Q: The target is a PqqD family protein from unclassified Theionarchaea: MIPERREDVICREEEFGAIIFDPEAGRMHKINKTGLFIWNLCDGKTDVDAIAETLAESEEESSAPVKDAVKAFLKDMNERKLIRWH

The starting binder is a nanobody: EVQLVESGGGLVQPGGSLRLSCAASGFPFHLFDMSWVRQAPGKGLEWVATIYGFDDATDYVDSVKGRFTISRDNAKKSLYLQMNSLRAEDTAVYYCAKITLLFDEIDSRGQGTLVTVSS

In silico complex, binder last:
């Protein structure tokens, strides 16, 4: 499955990570730096496995535990309606 | 499975020092923000300090700034809290907490370690 950020969501980078503003819901969401890294890869062209591999390589971690963290984050983002799946 | 095990608590006199440790397993430790939170007798949970995933930047509640230092060892998957110049009001059960990648949410915490600061 391939995640894609909603086009109308505004992301502002901060020292802790980022603030994501959902103008439809009028809500702000704070994500940390790892969350921001994943968010930036949600481009509608990179599947979950590829996102996890990219993150694991940048952090020199095993890809299986990283994939679980990516899936949990994307599940949360989907429940908040901040991404869609292709 | 995620496991967090705190240690290093004990009885200490005011002005003394303690170092708390938290052994972590079951998740990619380096990627997650980790926090110490504490609960004084009869009180709610209070956030103490956070070390951010990725770059290890740190943040502290004002009452402990200059006295406490949070740190981690990613190779040992261990979180630490160095507590100096301890005061009676620092008496609490201290918990190691794994924070979700959405900021401000505790995902998991350990069983806690008791710190008693008393003459």
């Amino acid at each position: 499955m391939i995640p894609e950020r909603r086009e109308d969501v505004i992301c502002r980078e901060e020292e802790f990570g980022a603030i994501i503003f959902d103008p439809e819901a009028g809500r702000m969401h704070k994500i940390n730096k790892t969350g921001l890294f994943i968010w930036n890869l949600c481009d509608g062209k990179t599947d979950v496995d590829a996102i996890a591999e990219t993150l694991a390589e940048s952090e020199e971690e095993s890809s299986a535990p990283v994939k679980d963290a990516v899936k949990a984050f994307l599940k949360d983002m989907n429940e908040r309606k901040l991404i869609r799946w292709h | 499975e995620v496991q967090l095990v705190e240690s290093g608590g004990g009885l200490v006199q005011p002005g003394g020092s303690l170092r708390l440790s938290c052994a972590a397993s079951g998740f990619p430790f380096h990627l997650f923000d980790m926090s110490w939170v504490r609960q004084a007798p009869g009180k709610g949970l209070e956030w103490v300090a956070t070390i951010y995933g990725f770059d290890d930047a740190t943040d502290y509640v004002d009452s402990v700034k200059g006295r406490f230092t949070i740190s981690r060892d990613n190779a040992k998957k261990s979180l630490y809290l160095q507590m100096n110049s301890l005061r009676a009001e620092d008496t609490a059960v201290y918990y190691c907490a794994k924070i979700t990648l959405l900021f401000d949410e505790i995902d998991s915490r350990g069983q806690g370690t008791l710190v008693t600061v008393s003459s």

A: All structures and outcomes here are a model's predictions, plausible but untested by experiment.

Q: Numbering each chain sequentially, what does the first step, F54L/L101I, do?

A: The binder's Phe54, in CDR2, rests against target Phe37 and Glu59. Its Leu101, in CDR3, contacts target Asn32, Thr34 and Phe73, with a backbone hydrogen bond to Asn32. The variant ranks far better and becomes the reference, the design that further mutations build on. Leu54 meets target Lys33, Thr34 and Glu59, Ile101 keeps leucine's partners, and the backbones of binder Phe29 and His30 gain hydrogen bonds to target Glu61. The nanobody may sit better, though neither mutation can be credited alone.

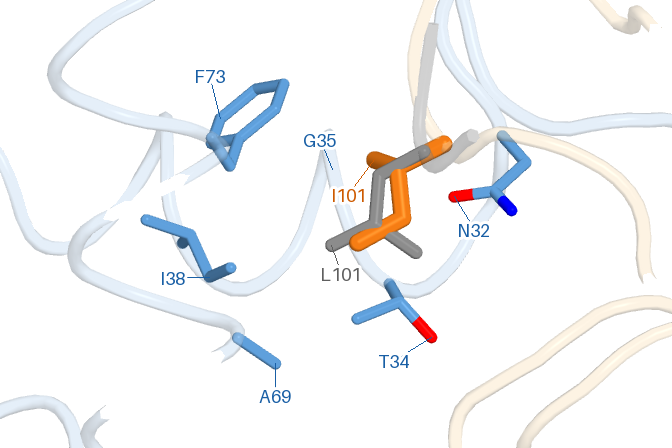
L101I near target Asn32, Thr34 and Phe73, with the old side chain gray, the new one orange and target residues blue. Only one of the repeated predictions is pictured each time, with dashes for its possible hydrogen bonds; only those that persist from model to model count as bonds in the text.

Q: What about I101Q, at that same contact with target Asn32, Thr34 and Phe73?

A: It scores far below the reference, and no reliable binding arrangement emerges. Glutamine's polar amide probably suits this partly hydrophobic site poorly.

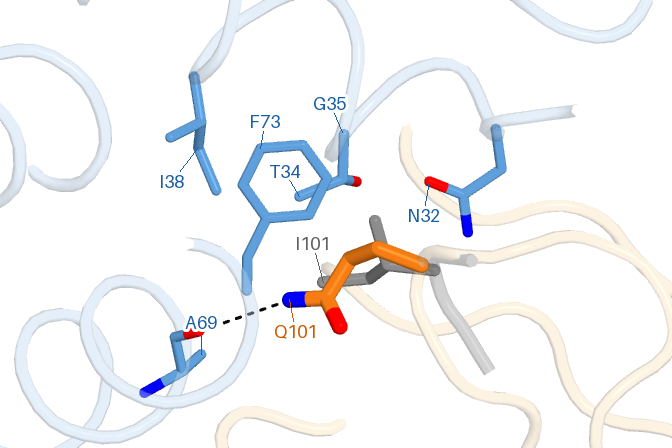
I101Q among target Asn32, Thr34, Ile38 and Phe73.

Q: And L31N/Y52L?

A: In CDR1, Leu31 touches target Thr34, Leu55, Glu59 and Val66, while CDR2's Tyr52 lies against target Phe16 and Lys33. The predicted effect is strongly negative, and the binder's placement is uncertain. Either mutation could remove useful nonpolar contact.

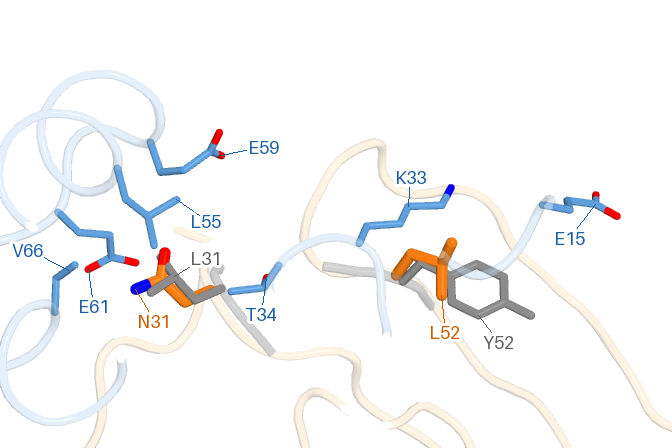
L31N/Y52L laid onto the earlier design's pose, near target Lys33, Thr34, Leu55 and Val66.

Q: How does P28N fare?

A: Binder Pro28 sits against target Glu61, Pro65 and Val66. Asparagine ranks far worse, giving no trustworthy complex. Proline's ring may both shape CDR1 and supply a compact nonpolar surface.

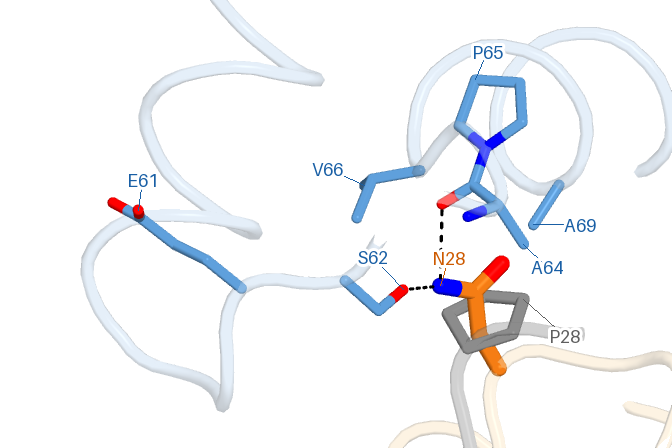
P28N beside target Glu61, Pro65 and Val66.

Q: What happens with F29Y/D33E?

A: Binder Phe29 bonds through its backbone to target Glu61, and binder Asp33 touches target Asn32. The pair is computed to be highly unfavorable. With no dependable structure, the cause is unclear.

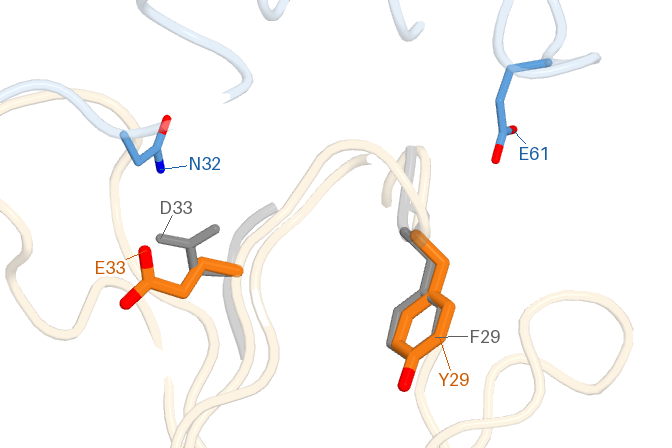
F29Y/D33E with target Asn32 and Glu61.

Q: And two phenylalanines, P28F/L102F?

A: Binder Pro28 touches target Glu61, Pro65 and Val66, and CDR3's Leu102 meets target Met77 and Arg80. This step scores far below the reference. Phe102 adds target His29, Ile31, Asp76 and Leu82, but Phe28 loses target Pro65, and CDR1's backbone bonds to Glu61 disappear. Disturbing CDR1 may outweigh the extra contact.

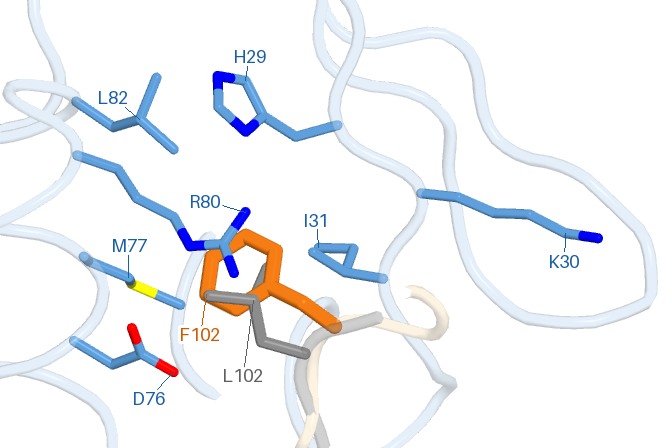
L102F among target His29, Ile31, Met77 and Arg80.

Q: What does I101L/D104T do?

A: Binder Ile101 lies against target Asn32, Thr34 and Phe73, while CDR3's Asp104 forms a salt bridge with target Lys30. The result ranks far worse. Leu101 keeps the same partners, but Thr104 only grazes Lys30, and CDR1 again loses its backbone bonds to target Glu61. Either loss could matter.

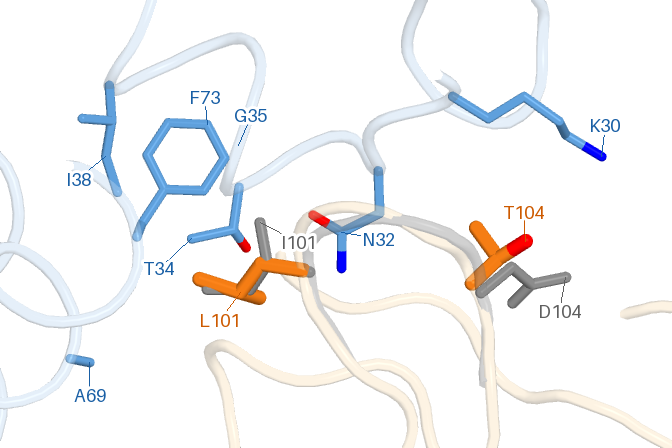
I101L/D104T near target Lys30, Asn32, Thr34 and Phe73.

Q: What about F32L?

A: CDR1's Phe32 contacts just Ala69 on the target. The predicted effect is strongly negative, and the binder cannot be placed with confidence. So small a contact hardly explains this; perhaps the ring supports the binder's own loops.

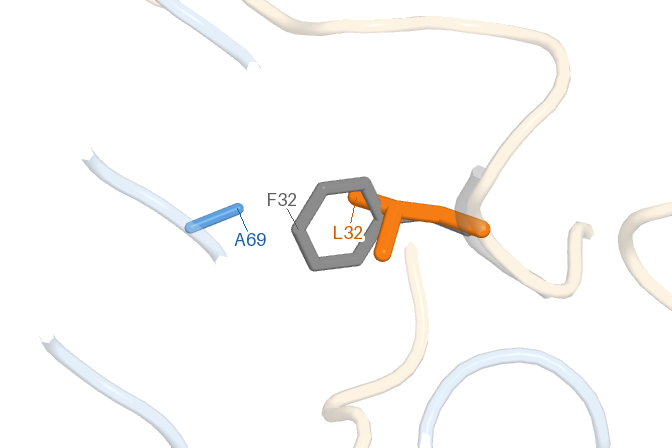
F32L beside target Ala69.

Q: And Y52W/L102E?

A: Binder Tyr52 touches target Phe16 and Lys33, and binder Leu102 touches target Met77 and Arg80. The combination is computed to be very unfavorable. Trp52 retains only Phe16, and Glu102 lands near target Asp76, where like charges probably repel.

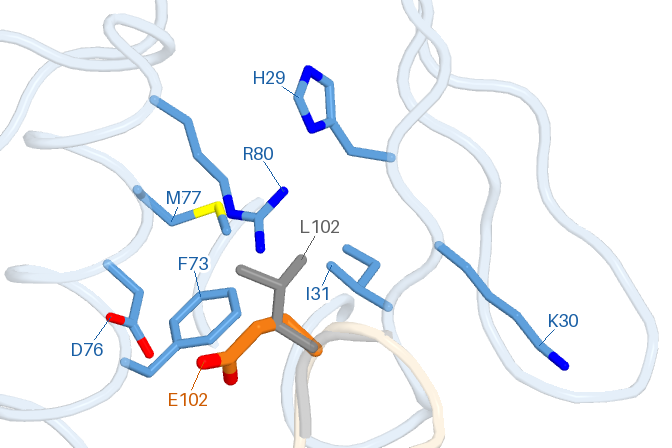
L102E near target Asp76, Met77 and Arg80.

Q: How does F29Y/L31M compare?

A: Binder Phe29 has its backbone bond to target Glu61, and binder Leu31 contacts target Thr34, Leu55, Glu59 and Val66. The variant ranks about level, so the reference stays. Tyr29 merely brushes Glu61, while Met31 trades target Glu59 for Ala69, plausibly preserving the hydrophobic fit. Tolerance of Tyr29 here casts suspicion on D33E in the earlier pair.

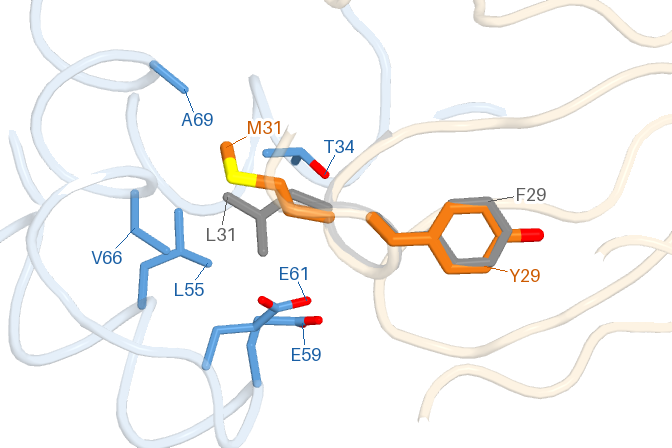
F29Y/L31M near target Thr34, Leu55, Glu61 and Val66.

Q: What comes of L54F/T100G?

A: Binder Leu54 meets target Lys33, Thr34 and Glu59, while CDR3's Thr100 hardly reaches target Asn32. This scores far below the reference. Phe54 exchanges Thr34 for target Phe37 and Leu55, and Gly100 remains marginal. The ring may fit less well, or glycine may loosen CDR3.

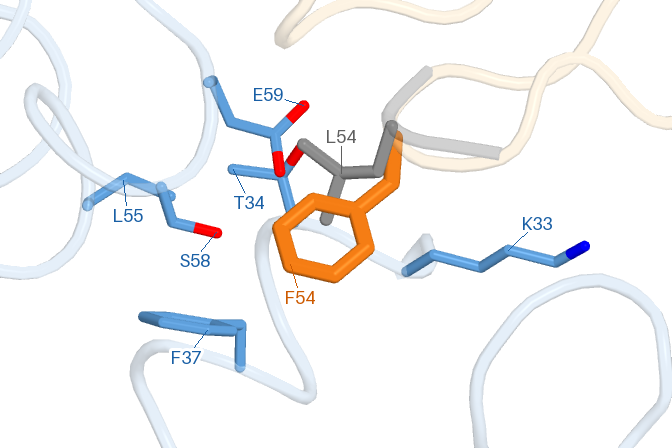
L54F among target Lys33, Phe37, Leu55 and Glu59.

Q: And L31I/Y52K?

A: Binder Leu31 occupies the patch around target Leu55 and Val66, and binder Tyr52 lies against target Phe16 and Lys33. The pair ranks worse. Ile31 loses Val66 and Lys52 loses Lys33, while CDR3 gives up some contact with target Met77 and Lys30. Isoleucine's different branching or lysine's positive charge could be responsible.

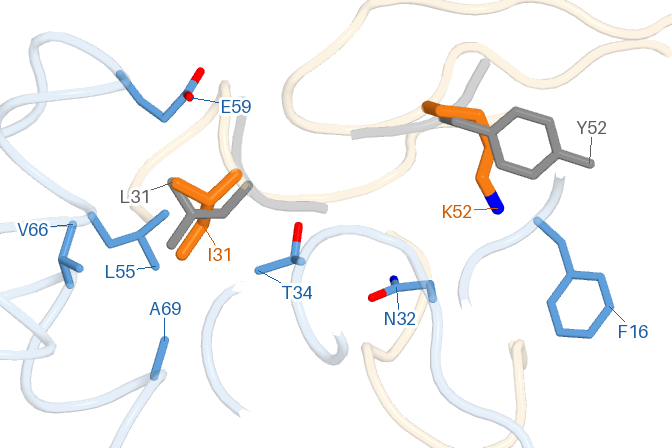
L31I/Y52K near target Phe16, Thr34, Leu55 and Val66.

Q: What does F103D do?

A: In CDR3, Phe103 leans on target Arg80 and shares a backbone hydrogen bond with target Lys30. The predicted effect is strongly positive, making this the reference. Asp103 keeps the backbone bond and forms a salt bridge with Arg80, while binder Leu54 picks up target Phe37. Pairing with arginine's positive charge is the likely benefit.

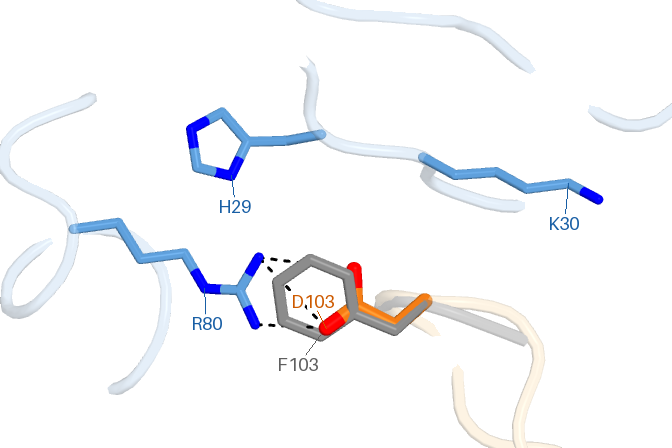
F103D with target His29, Lys30 and Arg80.

Q: What about D55E/I101M?

A: CDR2's Asp55 makes a salt bridge with target Lys33, and binder Ile101 touches target Asn32, Thr34 and Phe73. The step is computed to be unfavorable. Glu55 keeps the bridge and Met101 adds target Gly35, but CDR1 trades its backbone bonds to target Glu61 for other bonds through binder His30. The longer side chains may shift the binder.

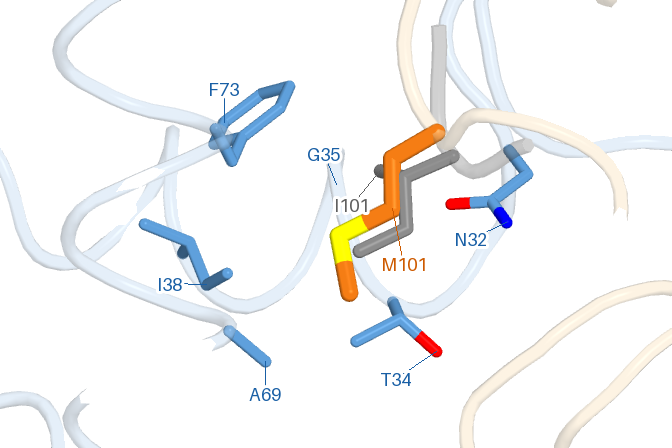
I101M among target Asn32, Thr34, Gly35 and Phe73.

Q: And H30K/D104L?

A: Binder His30 hydrogen-bonds to target Glu59 and, through its backbone, Glu61. Binder Asp104 pairs with target Lys30. The variant scores above the reference and replaces it. The binder's new Lys30 forms a salt bridge with Glu59, while Leu104 gives up a bridge to lie against target Phe16, Lys30, Ile31 and Asn32. Charge pairing in CDR1, broader contact in CDR3, or both may account for the gain.

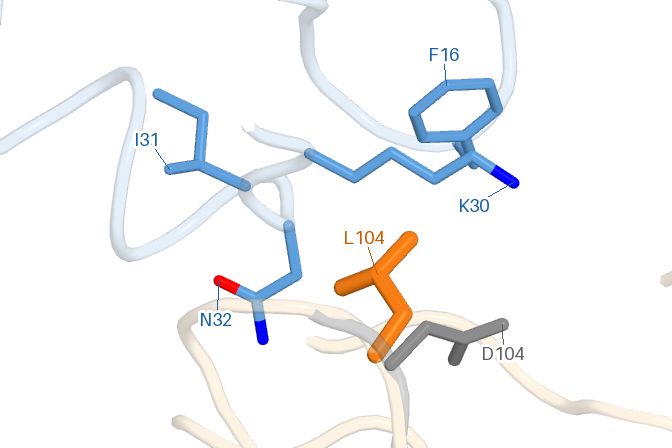
D104L against target Phe16, Lys30, Ile31 and Asn32.

Q: How does D33H/I101N fare?

A: Binder Asp33 and Ile101 both touch target Asn32, with Ile101 also reaching Thr34 and Phe73. The pair ranks far worse. His33 hydrogen-bonds to the backbone of target Phe16 and Asn101 adds a bond to Asn32, but binder Lys30 loses target Glu61. As with glutamine, a polar residue at 101 may be costly despite the new bonds.

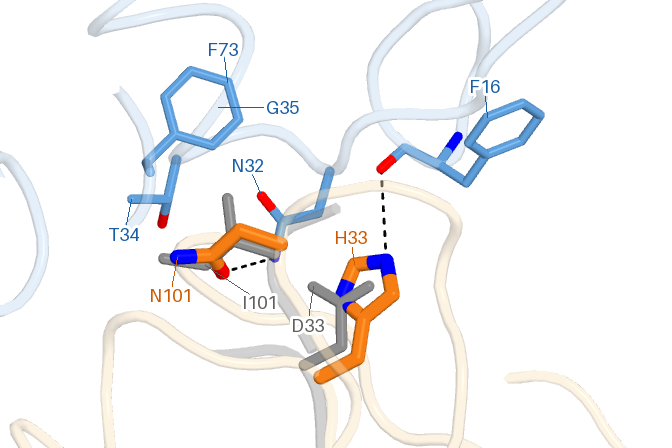
D33H/I101N near target Phe16, Asn32, Thr34 and Phe73.

Q: What happens with F32Y?

A: Binder Phe32 now only skims target Asn32 and Ala69. The predicted effect is about neutral, and the reference is kept. Tyrosine makes the same light contacts. Given leucine's result, the aromatic ring seems to be what matters.

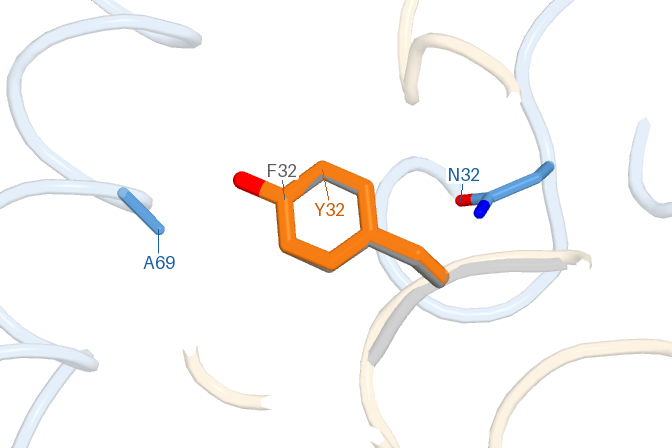
F32Y beside target Asn32 and Ala69.

Q: And L31N/L102K?

A: Binder Leu31 rests on target Thr34, Leu55 and Val66, and binder Leu102 on target Phe73, Met77 and Arg80. This scores far below the reference, with no credible arrangement of the complex. Both mutations put polar groups at largely hydrophobic contacts, and Arg80 may repel the lysine.

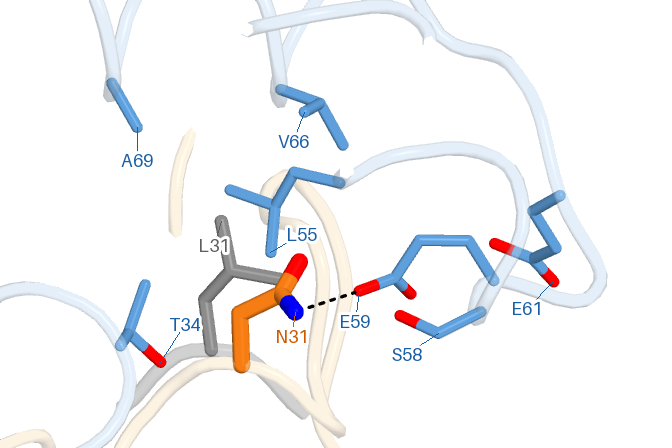
L31N near target Thr34, Leu55 and Val66.

Q: Which design ranks best overall?

A: The one carrying H30K/F54L/L101I/F103D/D104L, which ranks far better than the start and has a confidently predicted interface: EVQLVESGGGLVQPGGSLRLSCAASGFPFKLFDMSWVRQAPGKGLEWVATIYGLDDATDYVDSVKGRFTISRDNAKKSLYLQMNSLRAEDTAVYYCAKITILDLEIDSRGQGTLVTVSS

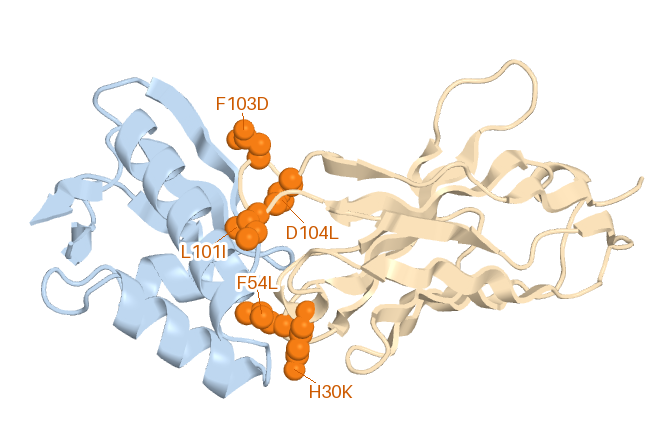
The final complex, with the target pale blue, the binder pale orange and side chains that differ from the start as orange spheres.

Q: What does this target want from a binder?

A: The predictions favor a CDR3 whose backbone bonds to target Lys30 and Asn32, with hydrophobic side chains alongside: Ile101 by target Phe73, Leu102 by target Met77 and Leu104 by target Phe16. Acidic Asp103 opposite target Arg80 is the one gain traced to a single mutation.

In CDR1, they favor Pro28, an aromatic ring at 32, and leucine or perhaps methionine at 31 against target Leu55 and Val66, with binder Lys30 facing target Glu59. In CDR2, Tyr52, Leu54 and acidic Asp55 surround target Lys33. Many of these preferences rest on paired mutations and are therefore less certain.

They disfavor asparagine at binder position 28, leucine at 32 and polar amides at 101, and probably also asparagine at 31, charges at 102 and replacing Asp33. Added contacts alone are a poor guide, especially when CDR1 loses its backbone bonding to target Glu61.